# Tuning a minibinder against a DUF4468 protein

The target is a DUF4468 domain-containing protein from Weeksellaceae. Its binding site spans strands and loops, where aromatic and other nonpolar side chains lie among charges of both signs.

Target sequence: MKARFTIFILFYMILNSFSFAQQKCPDLENELKFQKAKNEELLKENRYYKETLDLLKPIHSVKIDGLQLDITSVVGSKADNTVTVTFMYKNIEVETRSFFQCEQAYFIDPQGNQAQMYEVFVSFNNGIRAENIKPNIPTKATITFKTTETNFPIMRQLKIIVYPKEVMAKQIEAIFENLDVVWK

Starting minibinder, 90 residues: SPVQRLRDLLLRRLEYMVENPPDPEQKAQAEAHEKEVRGHESGEALDAALAVAAAYVLEEGEAFGIDADSLERLRRAYEAFLADEARRRQ

A model of the two together, with the target as the first chain:
Amino acid sequence: MKARFTIFILFYMILNSFSFAQQKCPDLENELKFQKAKNEELLKENRYYKETLDLLKPIHSVKIDGLQLDITSVVGSKADNTVTVTFMYKNIEVETRSFFQCEQAYFIDPQGNQAQMYEVFVSFNNGIRAENIKPNIPTKATITFKTTETNFPIMRQLKIIVYPKEVMAKQIEAIFENLDVVWK
Amino acid sequence: SPVQRLRDLLLRRLEYMVENPPDPEQKAQAEAHEKEVRGHESGEALDAALAVAAAYVLEEGEAFGIDADSLERLRRAYEAFLADEARRRQ
């Protein structure tokens, strides 16, 4: 256990009360040096953890191929062993987009494991495809993953794989990072 | 639903095939399958259209340039559709 809130300093004061105590300055000086060195080590460790946490910046909005995708929630269900991502997609161009289609998605947990996508819905009829996407009207979509782990606090990376508006083009990836997961 | 998923996968692949046919006869066939799938929203008619179109795309899609991963996703969706169809008939 890494002790970040320690009271060990108080224990040393108690132990010294009845020996030759008011005792040699060198003994107290050595103990002070030891406690200072330990305090400096703990401060260095604390700074390292703080800097590591500050590097975990969330990315929950992506613009790609004339679309804006916004992650609105990530909710885990312990009872179902699932994680459900809810997002909004919006055509940010002036012309109606013929379709939005998502067949694949995956995420990476903090340990680097990938989760299996179970289903994705991007239309009102619970399909993976929506047609005639009018400009600037956001539409709700969901992606459900099956998981074996139900306790991780973030998705390190989420990829939503979609077709670009041109029929001939390869699929493209919208990449989100460090999304908070709410477990219920 | 397995039905809706198969329909959506087929529409995307048929759209691609119509725009990338190896010859005019295959273009016409892809157009006919797309029309038949679009023409139904539910029921036995849709089930039949999906089965026929899936078989066609799985057999011919490579000649149009559809990659192996896209065909494998379609194959898995077709198998799920068949299992669902069998369950619905019980």

The target's strands contribute Phe99, Gln101, Gln104, Arg129 and Glu131, while its loops supply Glu103, Ile128, Tyr163, Val167, Met168 and Gln171. The binder meets them mainly through helix 1, with help from helices 2 and 4. Below, residues belong to the binder unless assigned to the target.

All structures and changes in binding are computed predictions, unconfirmed by experiment. Each trial modifies the baseline, the best design so far, and is compared with it.

## Helix 1 and its surroundings

Trial 1 makes p.Arg5Gly and p.Glu19Asp in helix 1. Arg5 grazes target Glu103 and Ile128, and Glu19 rests against target Val167. Predicted binding is far weaker, and the variant cannot be placed reliably on the target. Both new residues favor helices less than the old ones, so helix 1 may be destabilized.

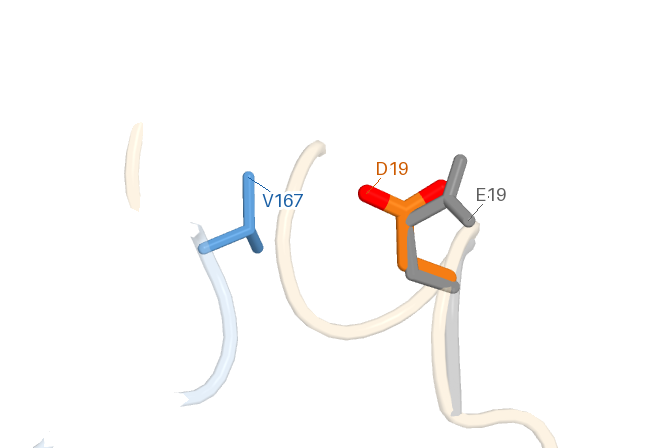
The p.Glu19Asp edit, overlaid on the baseline pose beside target Val167, with the old side chain gray, the new one orange and the target blue. Here and below, any dashes link polar atoms that lie close in one sampled model; the description keeps to bonds found in a majority of the models.

Trial 2 combines p.Leu11Glu and p.Arg12Leu. Leu11 only brushes target Arg129, whereas Arg12 lies against target Phe99, Gln101, Tyr163 and Val167 and hydrogen-bonds to that valine's backbone. Predicted binding becomes far stronger, and both edits enter the baseline. Glu11 forms a salt bridge with target Arg129, although it also approaches the like charge of target Glu131. Leu12 loses the hydrogen bond but keeps the packing and adds target Met168. Charge pairing and nonpolar contact may both contribute, and neither edit can be credited alone.

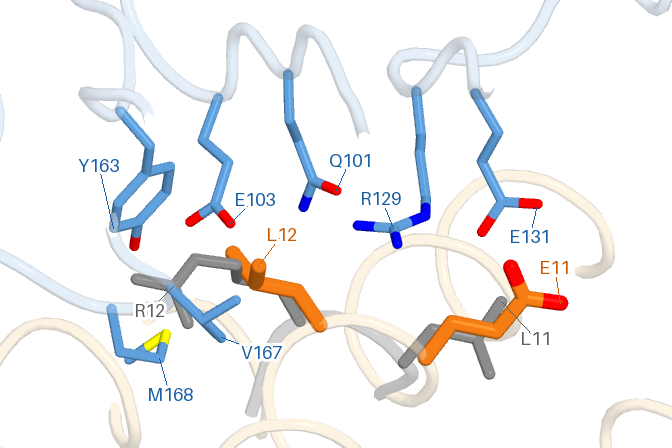
The p.Arg12Leu and p.Leu11Glu edits among target Gln101, Arg129, Glu131, Tyr163, Val167 and Met168.

Trial 3 introduces p.Leu12Ile and p.Arg13Ile. Leu12 covers the patch around target Phe99 and Tyr163, while Arg13 pairs with target Glu103 and touches target Met168. The result is far weaker predicted binding, with no dependable model of the complex. Isoleucine cannot make the salt bridge, and adjacent beta-branched side chains may suit the helix poorly.

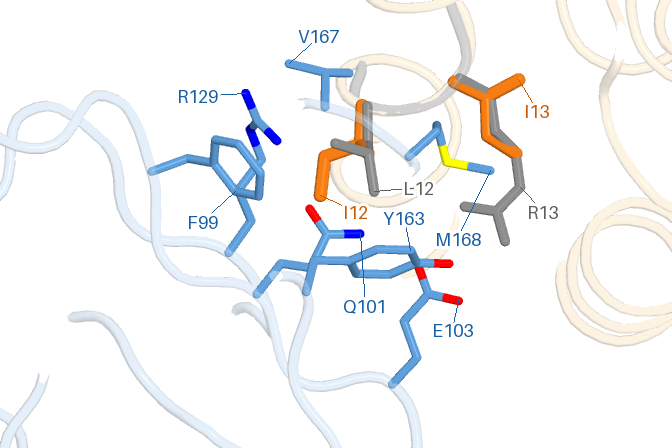
The p.Leu12Ile and p.Arg13Ile edits, overlaid on the baseline pose near target Phe99, Glu103, Tyr163 and Met168.

## The periphery and helix 4

Trial 4 makes p.Gln4Gly in helix 1 and p.Asp67Trp in a loop. Gln4 skims target Asn125, Asn126 and Gly127, and Asp67 just reaches target Met168. Binding is predicted to be much weaker. The binder's placement is uncertain, so contacts offer no explanation, though glycine could fray the helix and tryptophan could crowd the loop.

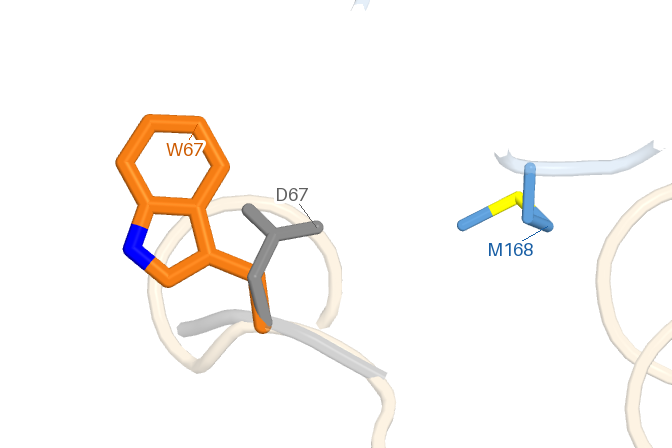
The p.Asp67Trp edit, overlaid on the baseline pose beside target Met168.

Trial 5 pairs p.Glu15Val with p.Arg73Lys. Glu15 forms a salt bridge with target Arg129 and touches target Val167. Arg73, in helix 4, pairs with target Glu103 and hydrogen-bonds to target Gln104 and Tyr163. Predicted binding is far weaker, and no reliable arrangement emerges. Valine removes a charge, while lysine may be unable to reproduce arginine's spread of hydrogen bonds.

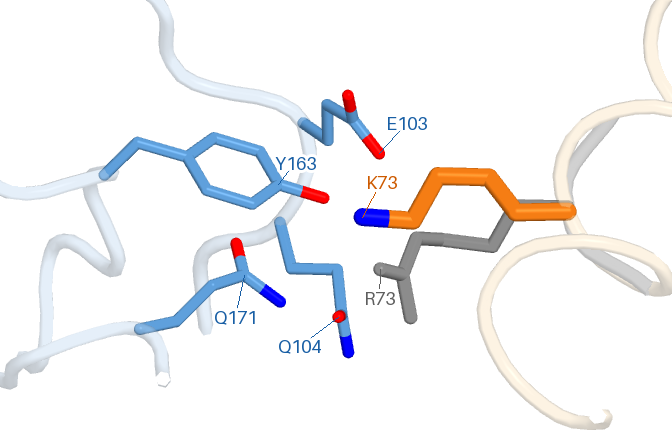
The p.Arg73Lys edit, overlaid on the baseline pose near target Glu103, Gln104, Tyr163 and Gln171.

Trial 6 makes p.His33Gln in helix 2 and p.Gln90Arg at the chain's end. Neither original residue contacts the target consistently. This variant has much weaker predicted binding and no well-defined placement. Interface contacts do not explain the loss.

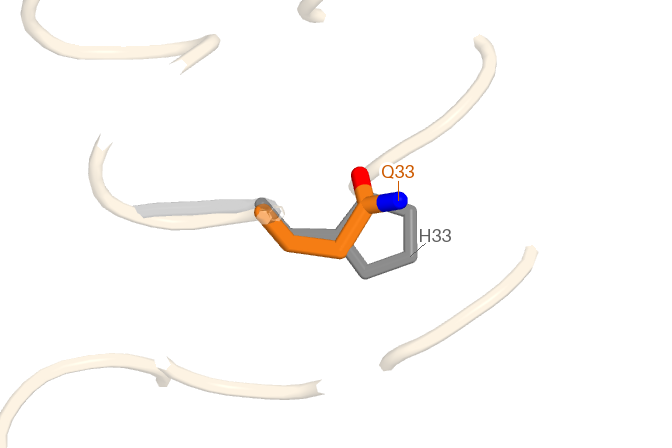
The p.His33Gln edit, overlaid on the baseline pose, with no target residue near enough to draw.

Trial 7 combines p.Leu9Met and p.Ser70Glu. Leu9 sits against target Glu103 and Ile128, and Ser70 of helix 4 lightly touches target Tyr163 and Met168. Predicted binding is stronger, so both edits carry forward. Met9 keeps the same partners, while Glu70 settles against both of its neighbors and hydrogen-bonds to the tyrosine. Its longer reach may outweigh repulsion from nearby target Glu103, although methionine may also contribute.

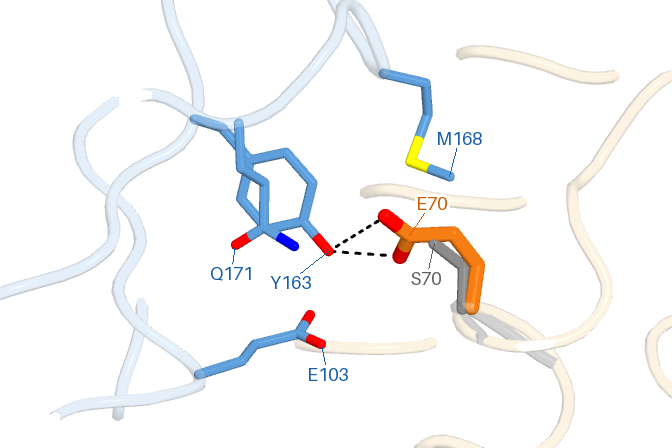
The p.Ser70Glu edit with target Glu103, Tyr163, Met168 and Gln171.

Trial 8 tests p.Gln4Asn and p.Arg73His. Gln4 skirts the loop around target Asn126, and Arg73 engages target Glu103, Gln104 and Tyr163. Far weaker predicted binding follows. Asn4 remains marginal, while His73 hydrogen-bonds to target Glu103 but loses the salt bridge and the bond to target Tyr163. Histidine, shorter and mostly neutral, probably substitutes poorly here.

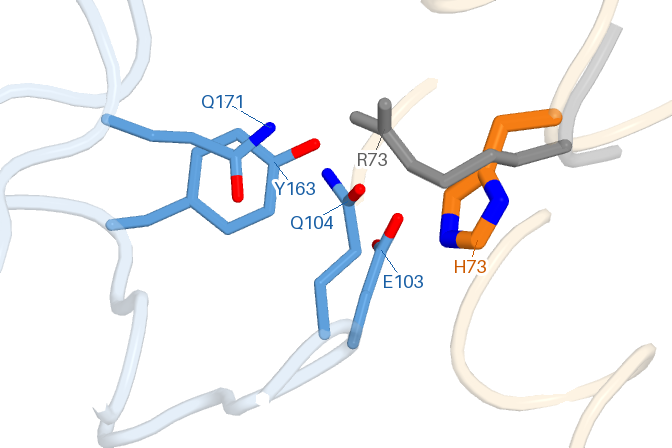
The p.Arg73His edit with target Glu103, Gln104, Tyr163 and Gln171.

## Along the face of helix 1

Trial 9 makes p.Asp8Leu and p.Tyr16Leu. Asp8 hydrogen-bonds to the backbone of target Ile128 and Arg129, and Tyr16 leans on target Val167 and Met168. Predicted binding is weaker. Leu8 retains packing without those bonds, Leu16 keeps only target Met168, and the Glu11 salt bridge disappears. Depriving backbone groups of a polar partner is one likely cost.

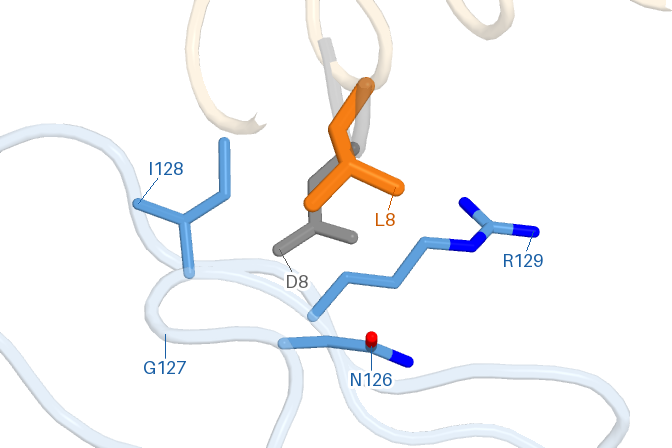
The p.Asp8Leu edit beside target Asn126, Gly127, Ile128 and Arg129.

Trial 10 joins p.Glu11Leu to p.Tyr16Met. Glu11 pairs with target Arg129 near target Glu131, while Tyr16 contacts target Val167 and Met168. The pair gives stronger predicted binding and joins the baseline. The restored Leu11 lies against target Arg129, shedding both the salt bridge and the repulsion. Met16 adds target Tyr163, although Leu12, Arg13 and Glu70 lose touch with target Met168. Flexible methionine may fit this nonpolar surface well, but its effect is not isolated.

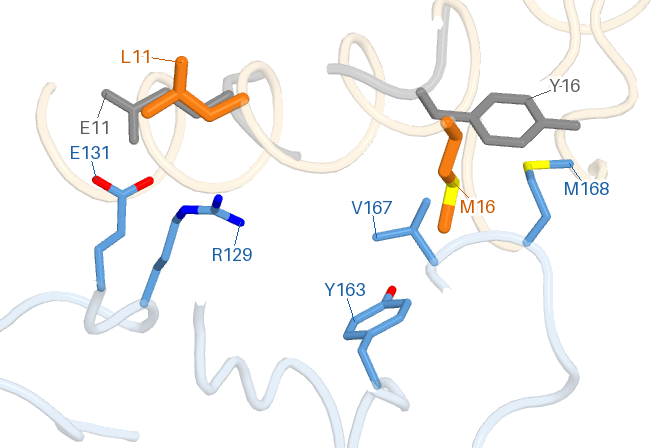
The p.Tyr16Met and p.Glu11Leu edits with target Arg129, Glu131, Tyr163, Val167 and Met168.

## Around the target's charged residues

Trial 11 makes p.Met9His and p.Arg73Met. Met9 touches target Glu103 and Ile128, and Arg73 bonds to target Glu103 and Tyr163. Binding is predicted to be weaker. His9 gains a hydrogen bond to target Glu103, but Met73 retains only contact with target Gln104. The new bond probably cannot replace arginine's polar network.

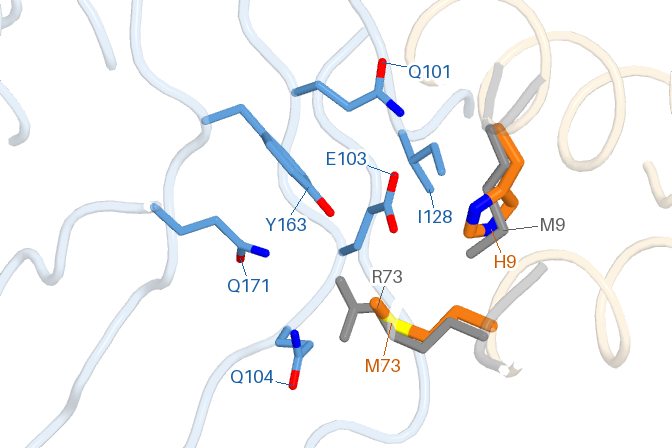
The p.Arg73Met and p.Met9His edits with target Glu103, Gln104, Ile128 and Tyr163.

Trial 12 combines p.Arg13Lys and p.Asn20Leu. Arg13 forms a salt bridge with target Glu103, and Asn20, in a loop, meets target Met168. Predicted binding comes out weaker. Both replacements preserve these interactions, so the contacts leave the result unexplained.

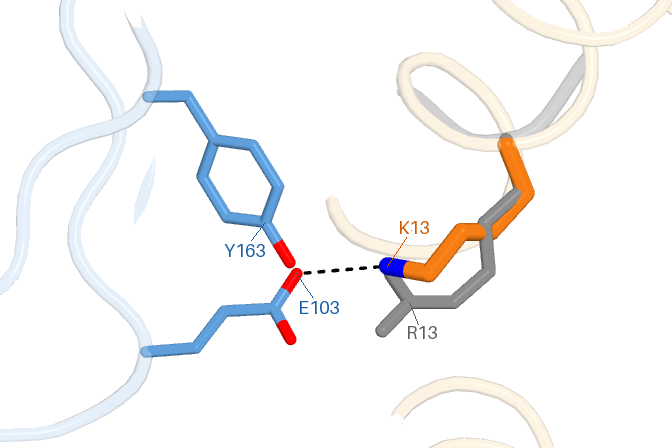
The p.Arg13Lys edit beside target Glu103 and Tyr163.

Trial 13 introduces p.Met9Arg and p.Glu19Leu. Met9 rests on target Glu103 and Ile128, and Glu19 on target Val167. The variant shows weaker predicted binding. Arg9 gains a salt bridge to target Glu103 as Arg73 loses its own, Glu70 loses its bond to target Tyr163, and Leu19 makes only glancing contact. The two arginines may be competing for one carboxylate.

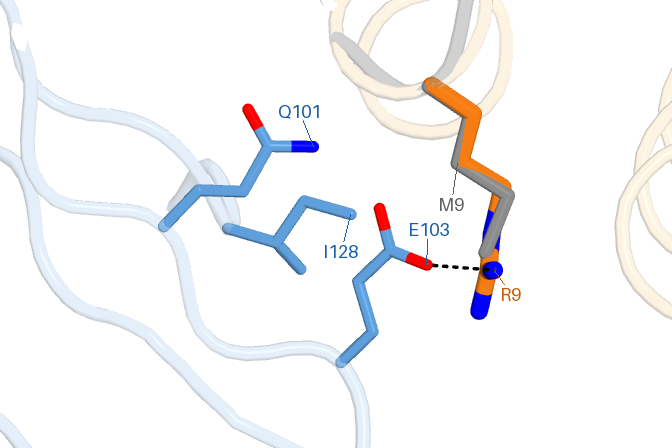
The p.Met9Arg edit with target Gln101, Glu103 and Ile128.

Trial 14 makes p.Asp8Gln and p.Arg38Asn. Asp8 bonds to the backbone of target Ile128 and Arg129, and through its own backbone to target Gln101. Arg38 of helix 2 pairs with target Glu131, close to target Arg129. Predicted binding is weaker. Of those hydrogen bonds, Gln8 keeps only that to target Ile128, and Asn38 makes no lasting contact. Either loss could be responsible.

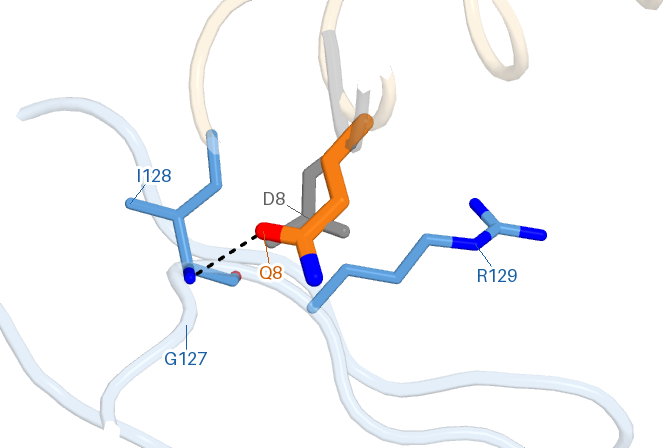
The p.Asp8Gln edit beside target Gly127, Ile128 and Arg129.

## The aromatic patch

Trial 15 pairs p.Leu12His with p.Glu70Asp. Leu12 contacts target Phe99, Gln101 and Tyr163, and Glu70 hydrogen-bonds to target Tyr163 and Gln171. Predicted binding is about the same, and the baseline stands. His12 keeps leucine's partners, while Asp70 keeps the tyrosine bond but not the glutamine bond. The patch appears to accept a polar ring.

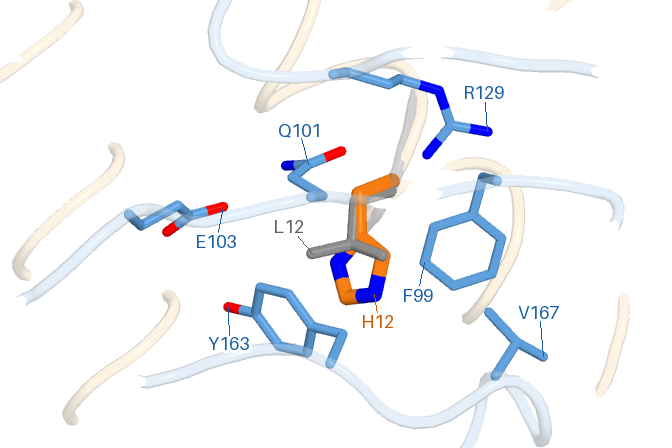
The p.Leu12His edit with target Phe99, Gln101, Tyr163 and Val167.

Trial 16 makes p.Leu12Arg and p.Pro21Ala. Leu12 occupies the same patch, and Pro21 has no consistent target partner. Predicted binding is essentially unchanged, and neither edit is kept. Arg12 preserves the packing and bonds to the backbone of target Val167, while Met16 loses target Tyr163. Arginine seems comparable to leucine here, which cautions against crediting Leu12 alone for trial 2.

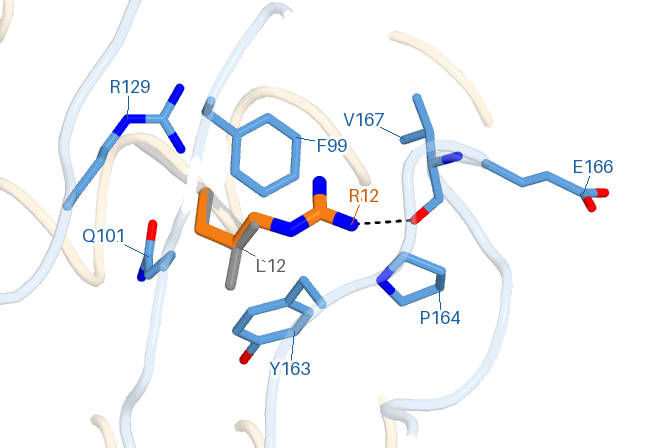
The p.Leu12Arg edit with target Phe99, Gln101, Tyr163 and Val167.

Trial 17 combines p.Leu12Glu and p.Glu70Asp. Leu12 lies against target Phe99, Gln101 and Tyr163, and Glu70 bonds to target Tyr163 and Gln171. Predicted binding is far weaker. Asp70 keeps both bonds, but Glu12 exchanges target Phe99 for target Arg129 and sits near target Glu103. Because trial 15 also contains Asp70, the comparison implicates Glu12, probably through charge repulsion and lost aromatic contact.

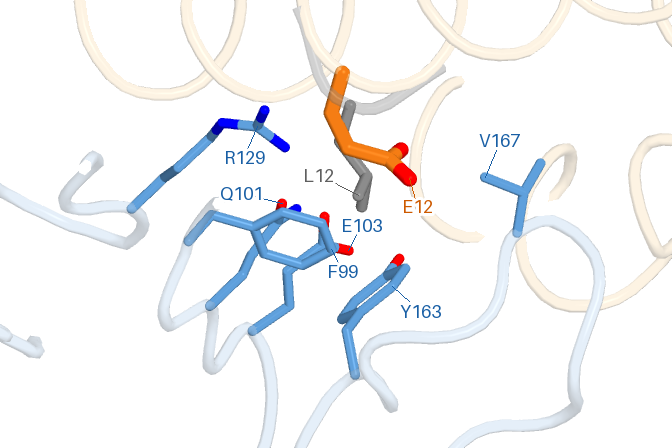
The p.Leu12Glu edit with target Phe99, Gln101, Glu103, Arg129 and Tyr163.

## The whole interface

The best design comes from trial 10, with far stronger predicted binding than the start. It carries p.Leu9Met, p.Arg12Leu, p.Tyr16Met and p.Ser70Glu, with position 11 back to leucine.

Final sequence: SPVQRLRDMLLLRLEMMVENPPDPEQKAQAEAHEKEVRGHESGEALDAALAVAAAYVLEEGEAFGIDADELERLRRAYEAFLADEARRRQ

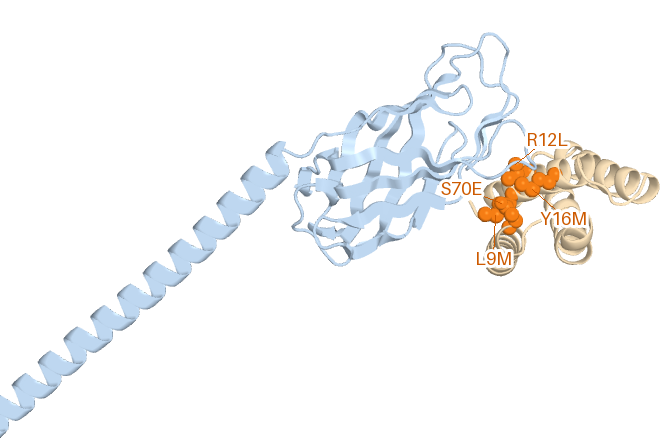
The final complex, with the target pale blue, the binder pale orange and side chains that differ from the start as orange spheres.

The predictions favor a largely nonpolar face on helix 1: Met9 against target Ile128, Leu11 against target Arg129, Leu12 on target Phe99 and Tyr163, and Met16 across target Tyr163, Val167 and Met168. Position 12 also appears to tolerate histidine or arginine. Around this face, they favor Asp8 for backbone hydrogen bonds, Arg13 and Arg73 for target Glu103, Glu15 for target Arg129, Arg38 for target Glu131, and a carboxylate at position 70 for target Tyr163.

Since the edits come in pairs, most of these individual preferences remain inferences. The predictions argue against a negative charge at position 12, a competing arginine at position 9, replacing Asp8 or Arg73, and introducing glycine or beta-branched residues into helix 1.